# Side-chain changes in a minibinder against a HicB family antitoxin

The target is a type II toxin-antitoxin system HicB family antitoxin from a Chloroflexota bacterium.

Target sequence: MQRYSVLLTSDDGMYMVTVPVLPGITTLGATVEEALANAREAISLHVQCLAEDGEEIPLEDEPPQLVTVTVELPAARTQSA

Starting binder sequence: SKEYRKIIKFLLLMKKFARENKEFRKAWVELQKLFHEGKIKSVEDAIEVLKEYVKDPELFKEFIEVVKEELQ

Predicted structure:
Amino acid sequence: MQRYSVLLTSDDGMYMVTVPVLPGITTLGATVEEALANAREAISLHVQCLAEDGEEIPLEDEPPQLVTVTVELPAARTQSA
Amino acid sequence: SKEYRKIIKFLLLMKKFARENKEFRKAWVELQKLFHEGKIKSVEDAIEVLKEYVKDPELFKEFIEVVKEELQ
């Protein structure tokens, strides 16, 4: 069993899932459960294609960290750095 | 925009075909890469890429009918 971290976001009443170590995989679902099920199927198919082509399968040794940074937003003429 | 969601649904529809057909699998992987790179901006763009990989005209037509039913 191999674990892949996914990023779940809401998008206009749907749930979108992306996969950091397999960029390009994006799935949708009307529920979180549906979006995750679609992601599992997409990941499985993607790695099957890589294996069939003799390509290296990206693995996730450690989950990516989700962190925040604070930035100052630009303003027209009302803010100085 | 609604077009990017249509493209994602197009890719989801491809999964069943890609499970059974190697040309669809290769097209599916390439399309995901191109979509991530911002090079696929419409369903029509995705169809053009699919044409380069899937040479069986009956299988291609079968998939396009699924797209018409599900994305319109």

All structures and effects described here come from computation, and none has been measured experimentally.

## The binder's helical surfaces

In round 1, R5→N in binder helix 1 and Q32→N in helix 2 leave predicted binding about the same. Neither the starting design nor this variant can be placed reliably on the target, so there are no contacts to compare. The starting design remains the running best.

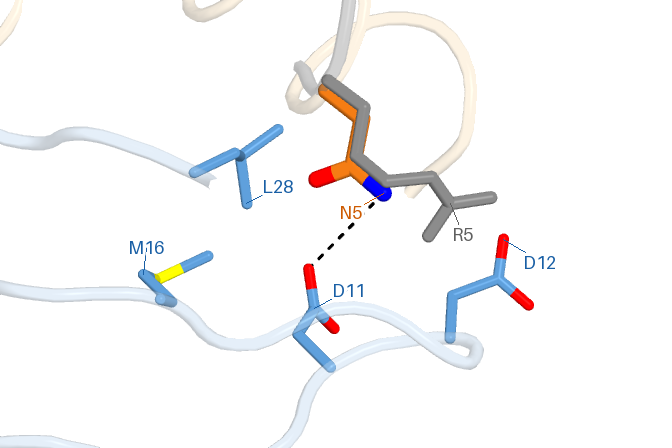
Binder R5→N is shown with target D11, D12, M16 and L28, with the old side chain gray, the new one orange and target residues blue. In every panel, a dashed line is a polar contact in that particular model; the discussion ignores those that don't recur across predictions.

Round 2 combines W28→Y, K33→D and E52→Q, and predicted binding is stronger. The binder now has a defined placement, with its Y28 against target A42 and L45, a nonpolar patch that plausibly suits the smaller aromatic ring. Binder D33 only grazes target G24, and binder Q52, in helix 3, makes no lasting contact. Credit cannot be divided, and all three changes carry forward.

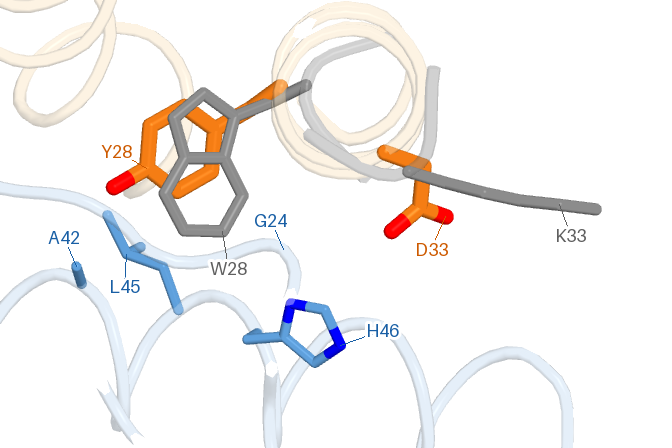
Binder W28→Y and K33→D are shown with target G24, A42, L45 and H46.

With A18→W and R25→L, round 3 is predicted to bind far worse. In the running best, binder A18 sits against target L45, while binder R25 lies along target Q48 and forms a salt bridge with target E52. The variant has no reliable placement and is dropped. Crowding by tryptophan, loss of the charge pair or both could be responsible.

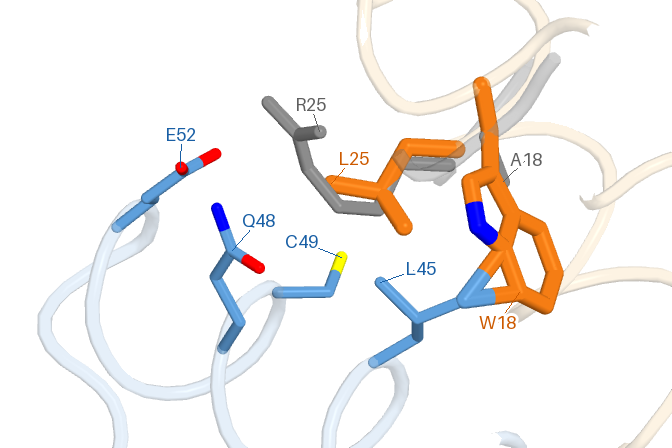
Binder R25→L and A18→W are shown with target L45, Q48, C49 and E52.

## The target's strands and helical face

Round 4 introduces R5→I and I8→L in helix 1 and outperforms the running best in silico. Binder position 5 gives up salt bridges to target D11 and D12 and packing on target L28, keeping only glancing contact. Binder L8 retains the contacts with target T26 and L28 but trades T27 for M16, whose nonpolar side chain may suit leucine. Elsewhere, binder L12 leaves target T27 and binder Q32 leaves target G24. Both changes are kept.

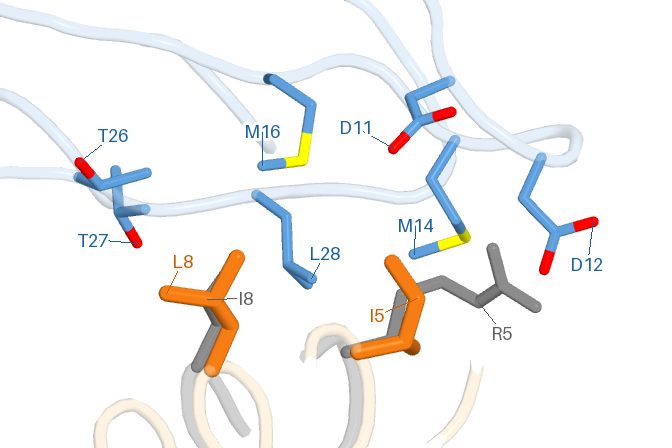
Binder I8→L and R5→I are shown with target residues including D11, D12, M16, T26 and L28.

In round 5, the pair K15→A and Y53→A is predicted to boost binding, and both are retained. Binder K15 hydrogen-bonds to target N38, forms a salt bridge with E41 and touches L45, whereas A15 only rests against E41. Binder position 53 has no persistent contact either way, and binder L8 loses target M16. These losses do not explain the improvement.

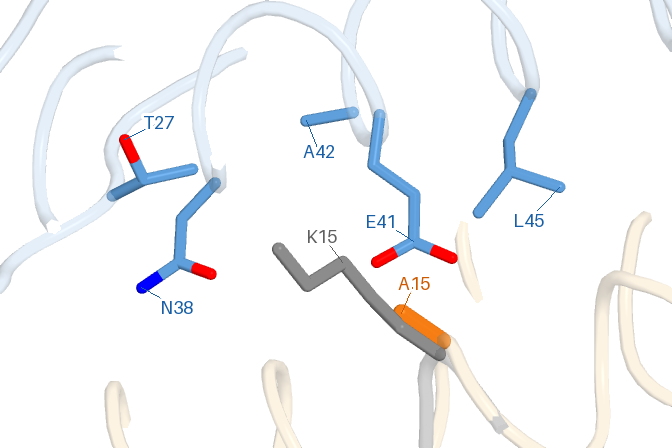
Binder K15→A is shown with target T27, N38, E41, A42 and L45.

Round 6 makes Y4→F and R25→K, and predicted binding is much weaker. Binder F4 still meets target M16 but lacks the hydroxyl that lets Y4 hydrogen-bond to target D11. Binder K25 preserves the salt bridge to target E52, hydrogen-bonds to Q48 and touches C49. The missing hydroxyl or the loss of arginine's broad charged group may matter, and neither change is kept.

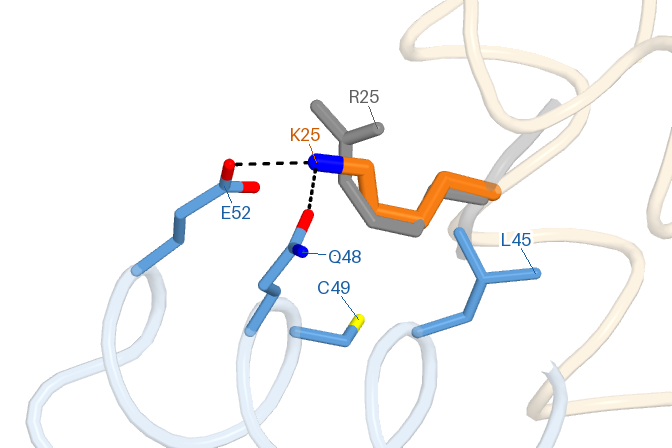
Binder R25→K is shown with target L45, Q48, C49 and E52.

Carrying L8→K and R25→H, round 7 underperforms in silico by a wide margin and is set aside. The binder can no longer be positioned with confidence. Lysine brings a charge to where leucine meets target T26 and L28, while the shorter, mostly neutral histidine is unlikely to replace arginine's salt bridge to target E52.

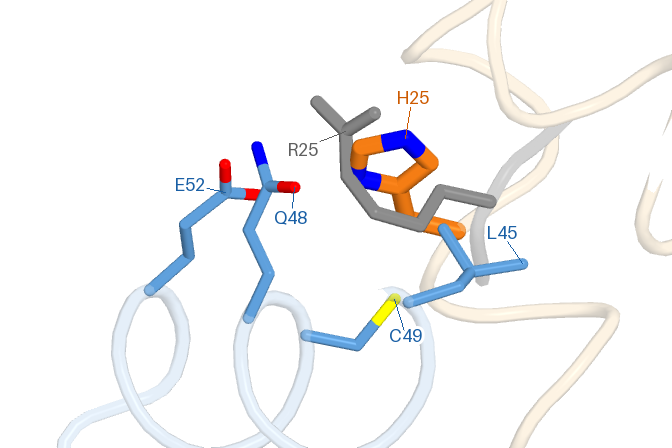
Binder R25→H is shown beside target L45, Q48, C49 and E52.

Round 8, with K16→P and K26→R, is predicted to bind better and becomes the running best. Binder position 16 has no stable target contact before or after. Binder R26, like the lysine, lies against target C49 and forms a salt bridge with D53. Arginine may pair better with that carboxylate, but the contacts leave the gain unexplained, particularly as proline usually disturbs a helix.

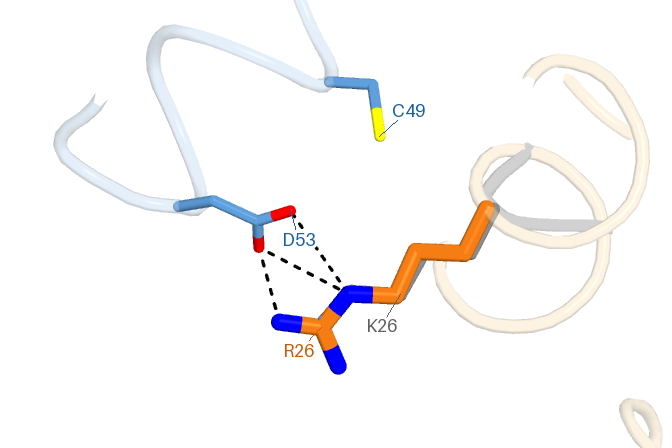
Binder K26→R is shown with target C49 and D53.

## The patches around target L28 and L45

In round 9, L8→F and A18→S together are predicted to diminish binding greatly. Binder L8 again reaches target M16 in the running best, along with T26 and L28, but F8 misses M16. Binder S18 stays against target L45. Binder K9 and L12 lose target L28, although binder I5, R19 and R25 gain packing. The bulky ring may shift helix 1, and serine may suit the nonpolar patch less well. Both are discarded.

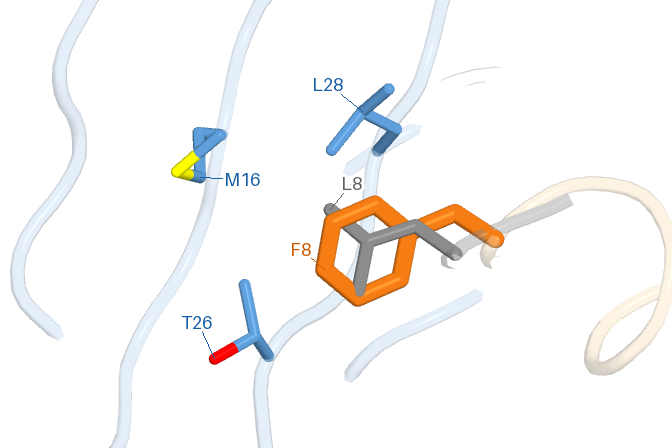
Binder L8→F is shown with target M16, T26 and L28.

Round 10 pairs Y4→I with Y28→F, giving weaker predicted binding and leaving the running best in place. Binder F28 keeps the tyrosine's contacts with target A42 and L45. Binder I4, however, loses target M16, and binder K9 loses target L28. This suggests that position 4 needs more reach, though a role for the binder's Y28 hydroxyl cannot be excluded.

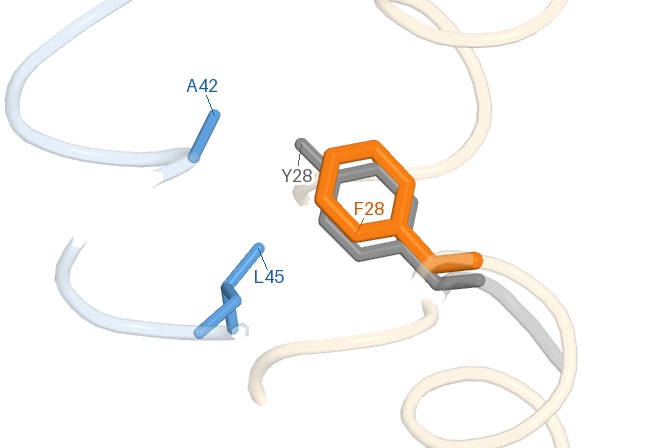
Binder Y28→F is shown with target A42 and L45.

After K9→L and Q32→I in round 11, the design is predicted to bind much worse. Binder L9 only brushes target L28, where lysine packs, though binder I5 moves onto it. Binder I32 exchanges a hydrogen bond to target H46 for packing on target G24 and I25. The added nonpolar contacts apparently do not repay the losses, and the variant is dropped.

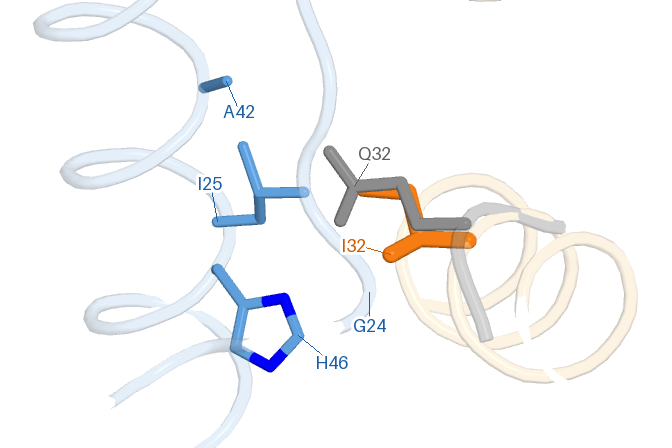
Binder Q32→I is shown with target G24, I25, A42 and H46.

## The target's strands and acidic helix residues

Round 12 tests I5→N with R25→H, and predicted binding is far weaker. No dependable placement emerges, and neither change is kept. Binder I5 only skims target L28 in the running best, so losing binder R25's contacts with target Q48 and E52 seems the likelier cause. Round 7 agrees, although neither round isolates histidine.

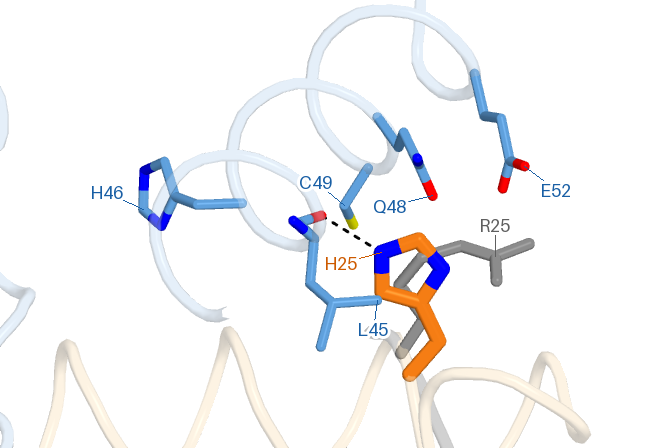
Binder R25→H is shown with target L45, H46, Q48, C49 and E52.

The round 13 variant, L8→A with F35→M, strongly underperforms in silico and is rejected. Binder A8 keeps target L28 but loses M16 and T26, probably because alanine is too short to span them. Binder M35 loses phenylalanine's faint contact with target T26, and binder R26 comes away from target C49.

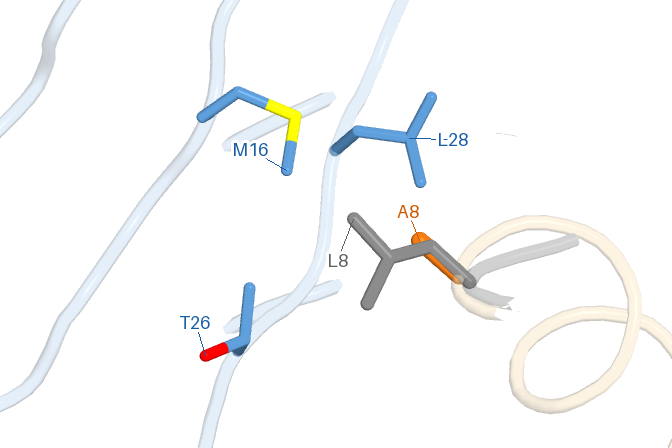
Binder L8→A is shown with target M16, T26 and L28.

Round 14 combines L8→E, R19→Y and R25→D, which are predicted to diminish binding sharply. The variant has no trustworthy placement and is discarded. It removes the binder arginines that pair with target E41 and E52, and puts a carboxylate where leucine meets target M16, T26 and L28. Charge repulsion and lost nonpolar packing are plausible causes.

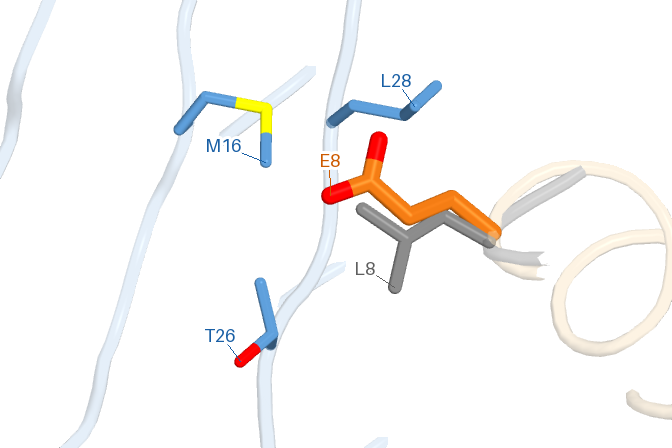
Binder L8→E is laid onto the earlier design's pose beside target M16, T26 and L28.

With I5→V and K22→E, round 15 is predicted to bind worse, so the running best stands. Binder V5, like isoleucine, hardly reaches target L28. Binder K22 rests against target E52, and glutamate there brings like charges together, which probably costs more. Binder R26 also loses its packing on target C49.

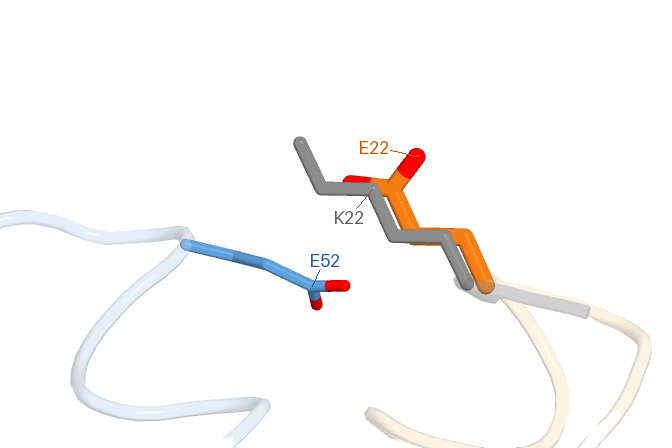
Binder K22→E is shown with target E52.

Round 16 makes A15→P and R26→L, and predicted binding is much weaker. Binder P15 adds target L45 to its contact with E41, but may strain helix 1. Binder L26 only grazes target C49 and D53 and cannot form arginine's salt bridge. Binder K9 and K22 also lose target L28 and E52, respectively. Neither change carries forward.

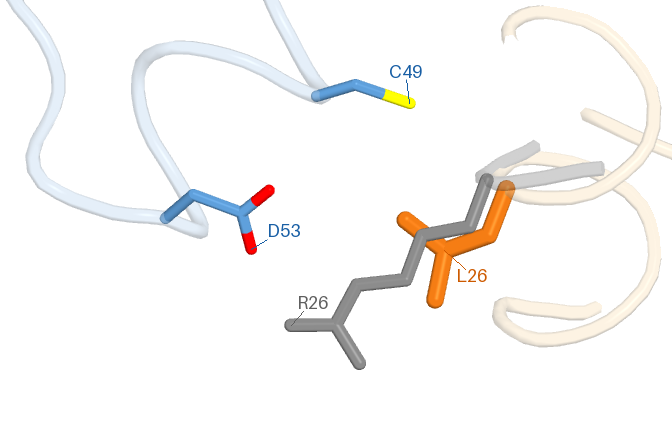
Binder R26→L is shown with target C49 and D53.

In round 17, the design with I5→L and L8→N underperforms heavily in silico and is dropped. Binder L5 reaches target M14, but binder N8 keeps only target L28, giving up M16 and T26. Binder Y4 shifts from target M16 to L28, which binder K9 and L12 both leave, while binder R25 gains target L45. Polar asparagine may fit the strand surface poorly and let helix 1 slip.

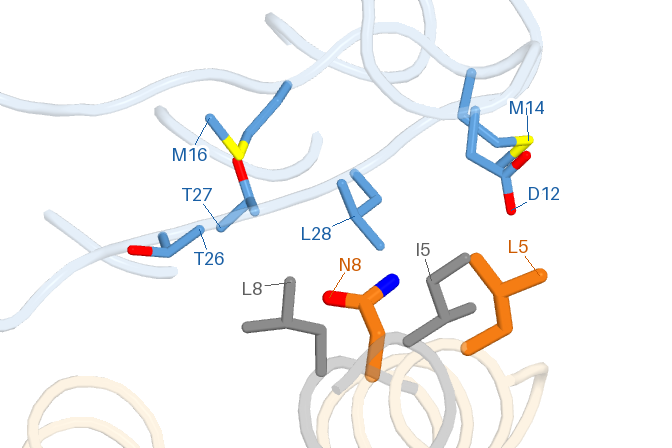
Binder L8→N and I5→L are shown with target residues including M14, M16, T26 and L28.

## The whole interface

The overall best is the round 8 design, which is predicted to bind far better than the start and has a confidently modelled interface. It carries R5→I, I8→L, K15→A, K16→P, K26→R, W28→Y, K33→D, E52→Q and Y53→A.

Final binder sequence: SKEYIKILKFLLLMAPFARENKEFRRAYVELQDLFHEGKIKSVEDAIEVLKQAVKDPELFKEFIEVVKEELQ

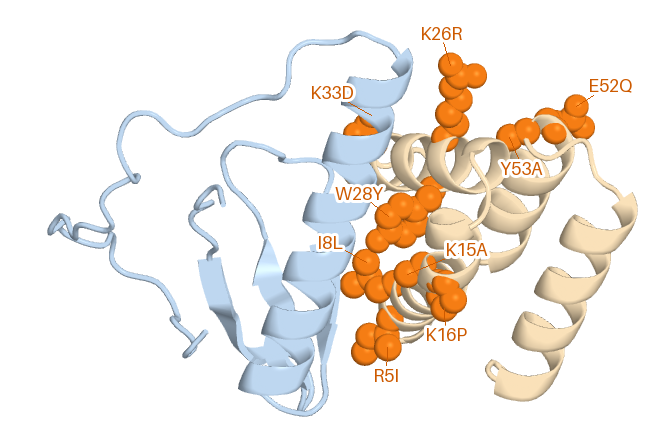
The final complex is shown with the target pale blue, the binder pale orange and side chains that differ from the start as orange spheres.

The predictions favor a binder that packs helix 1 across the target's strands and offers positive charges to its acidic helical face. Because changes always come in groups, each positional preference is an inference.

On the strands, they favor a medium-sized nonpolar residue at binder position 8, with leucine spanning target M16, T26 and L28, supported by binder Y4, K9 and L12. Along the helical face, they favor small binder residues A15 and A18 and an aromatic Y28 against target A42 and L45. Binder R19, R25 and R26 pair with target E41, E52 and D53, respectively, with binder K22 also beside E52. Binder V29 covers target H46 and C49, while binder Q32 and H36 supply hydrogen bonds to target H46 and the P23 backbone.

The predictions disfavor designs with a charged, polar, very small or aromatic residue at binder position 8, any tested replacement for R25, or glutamate at 22. They also argue against replacing binder Y4 or A18, and against trading the polar contacts at binder positions 26 and 32 for nonpolar side chains.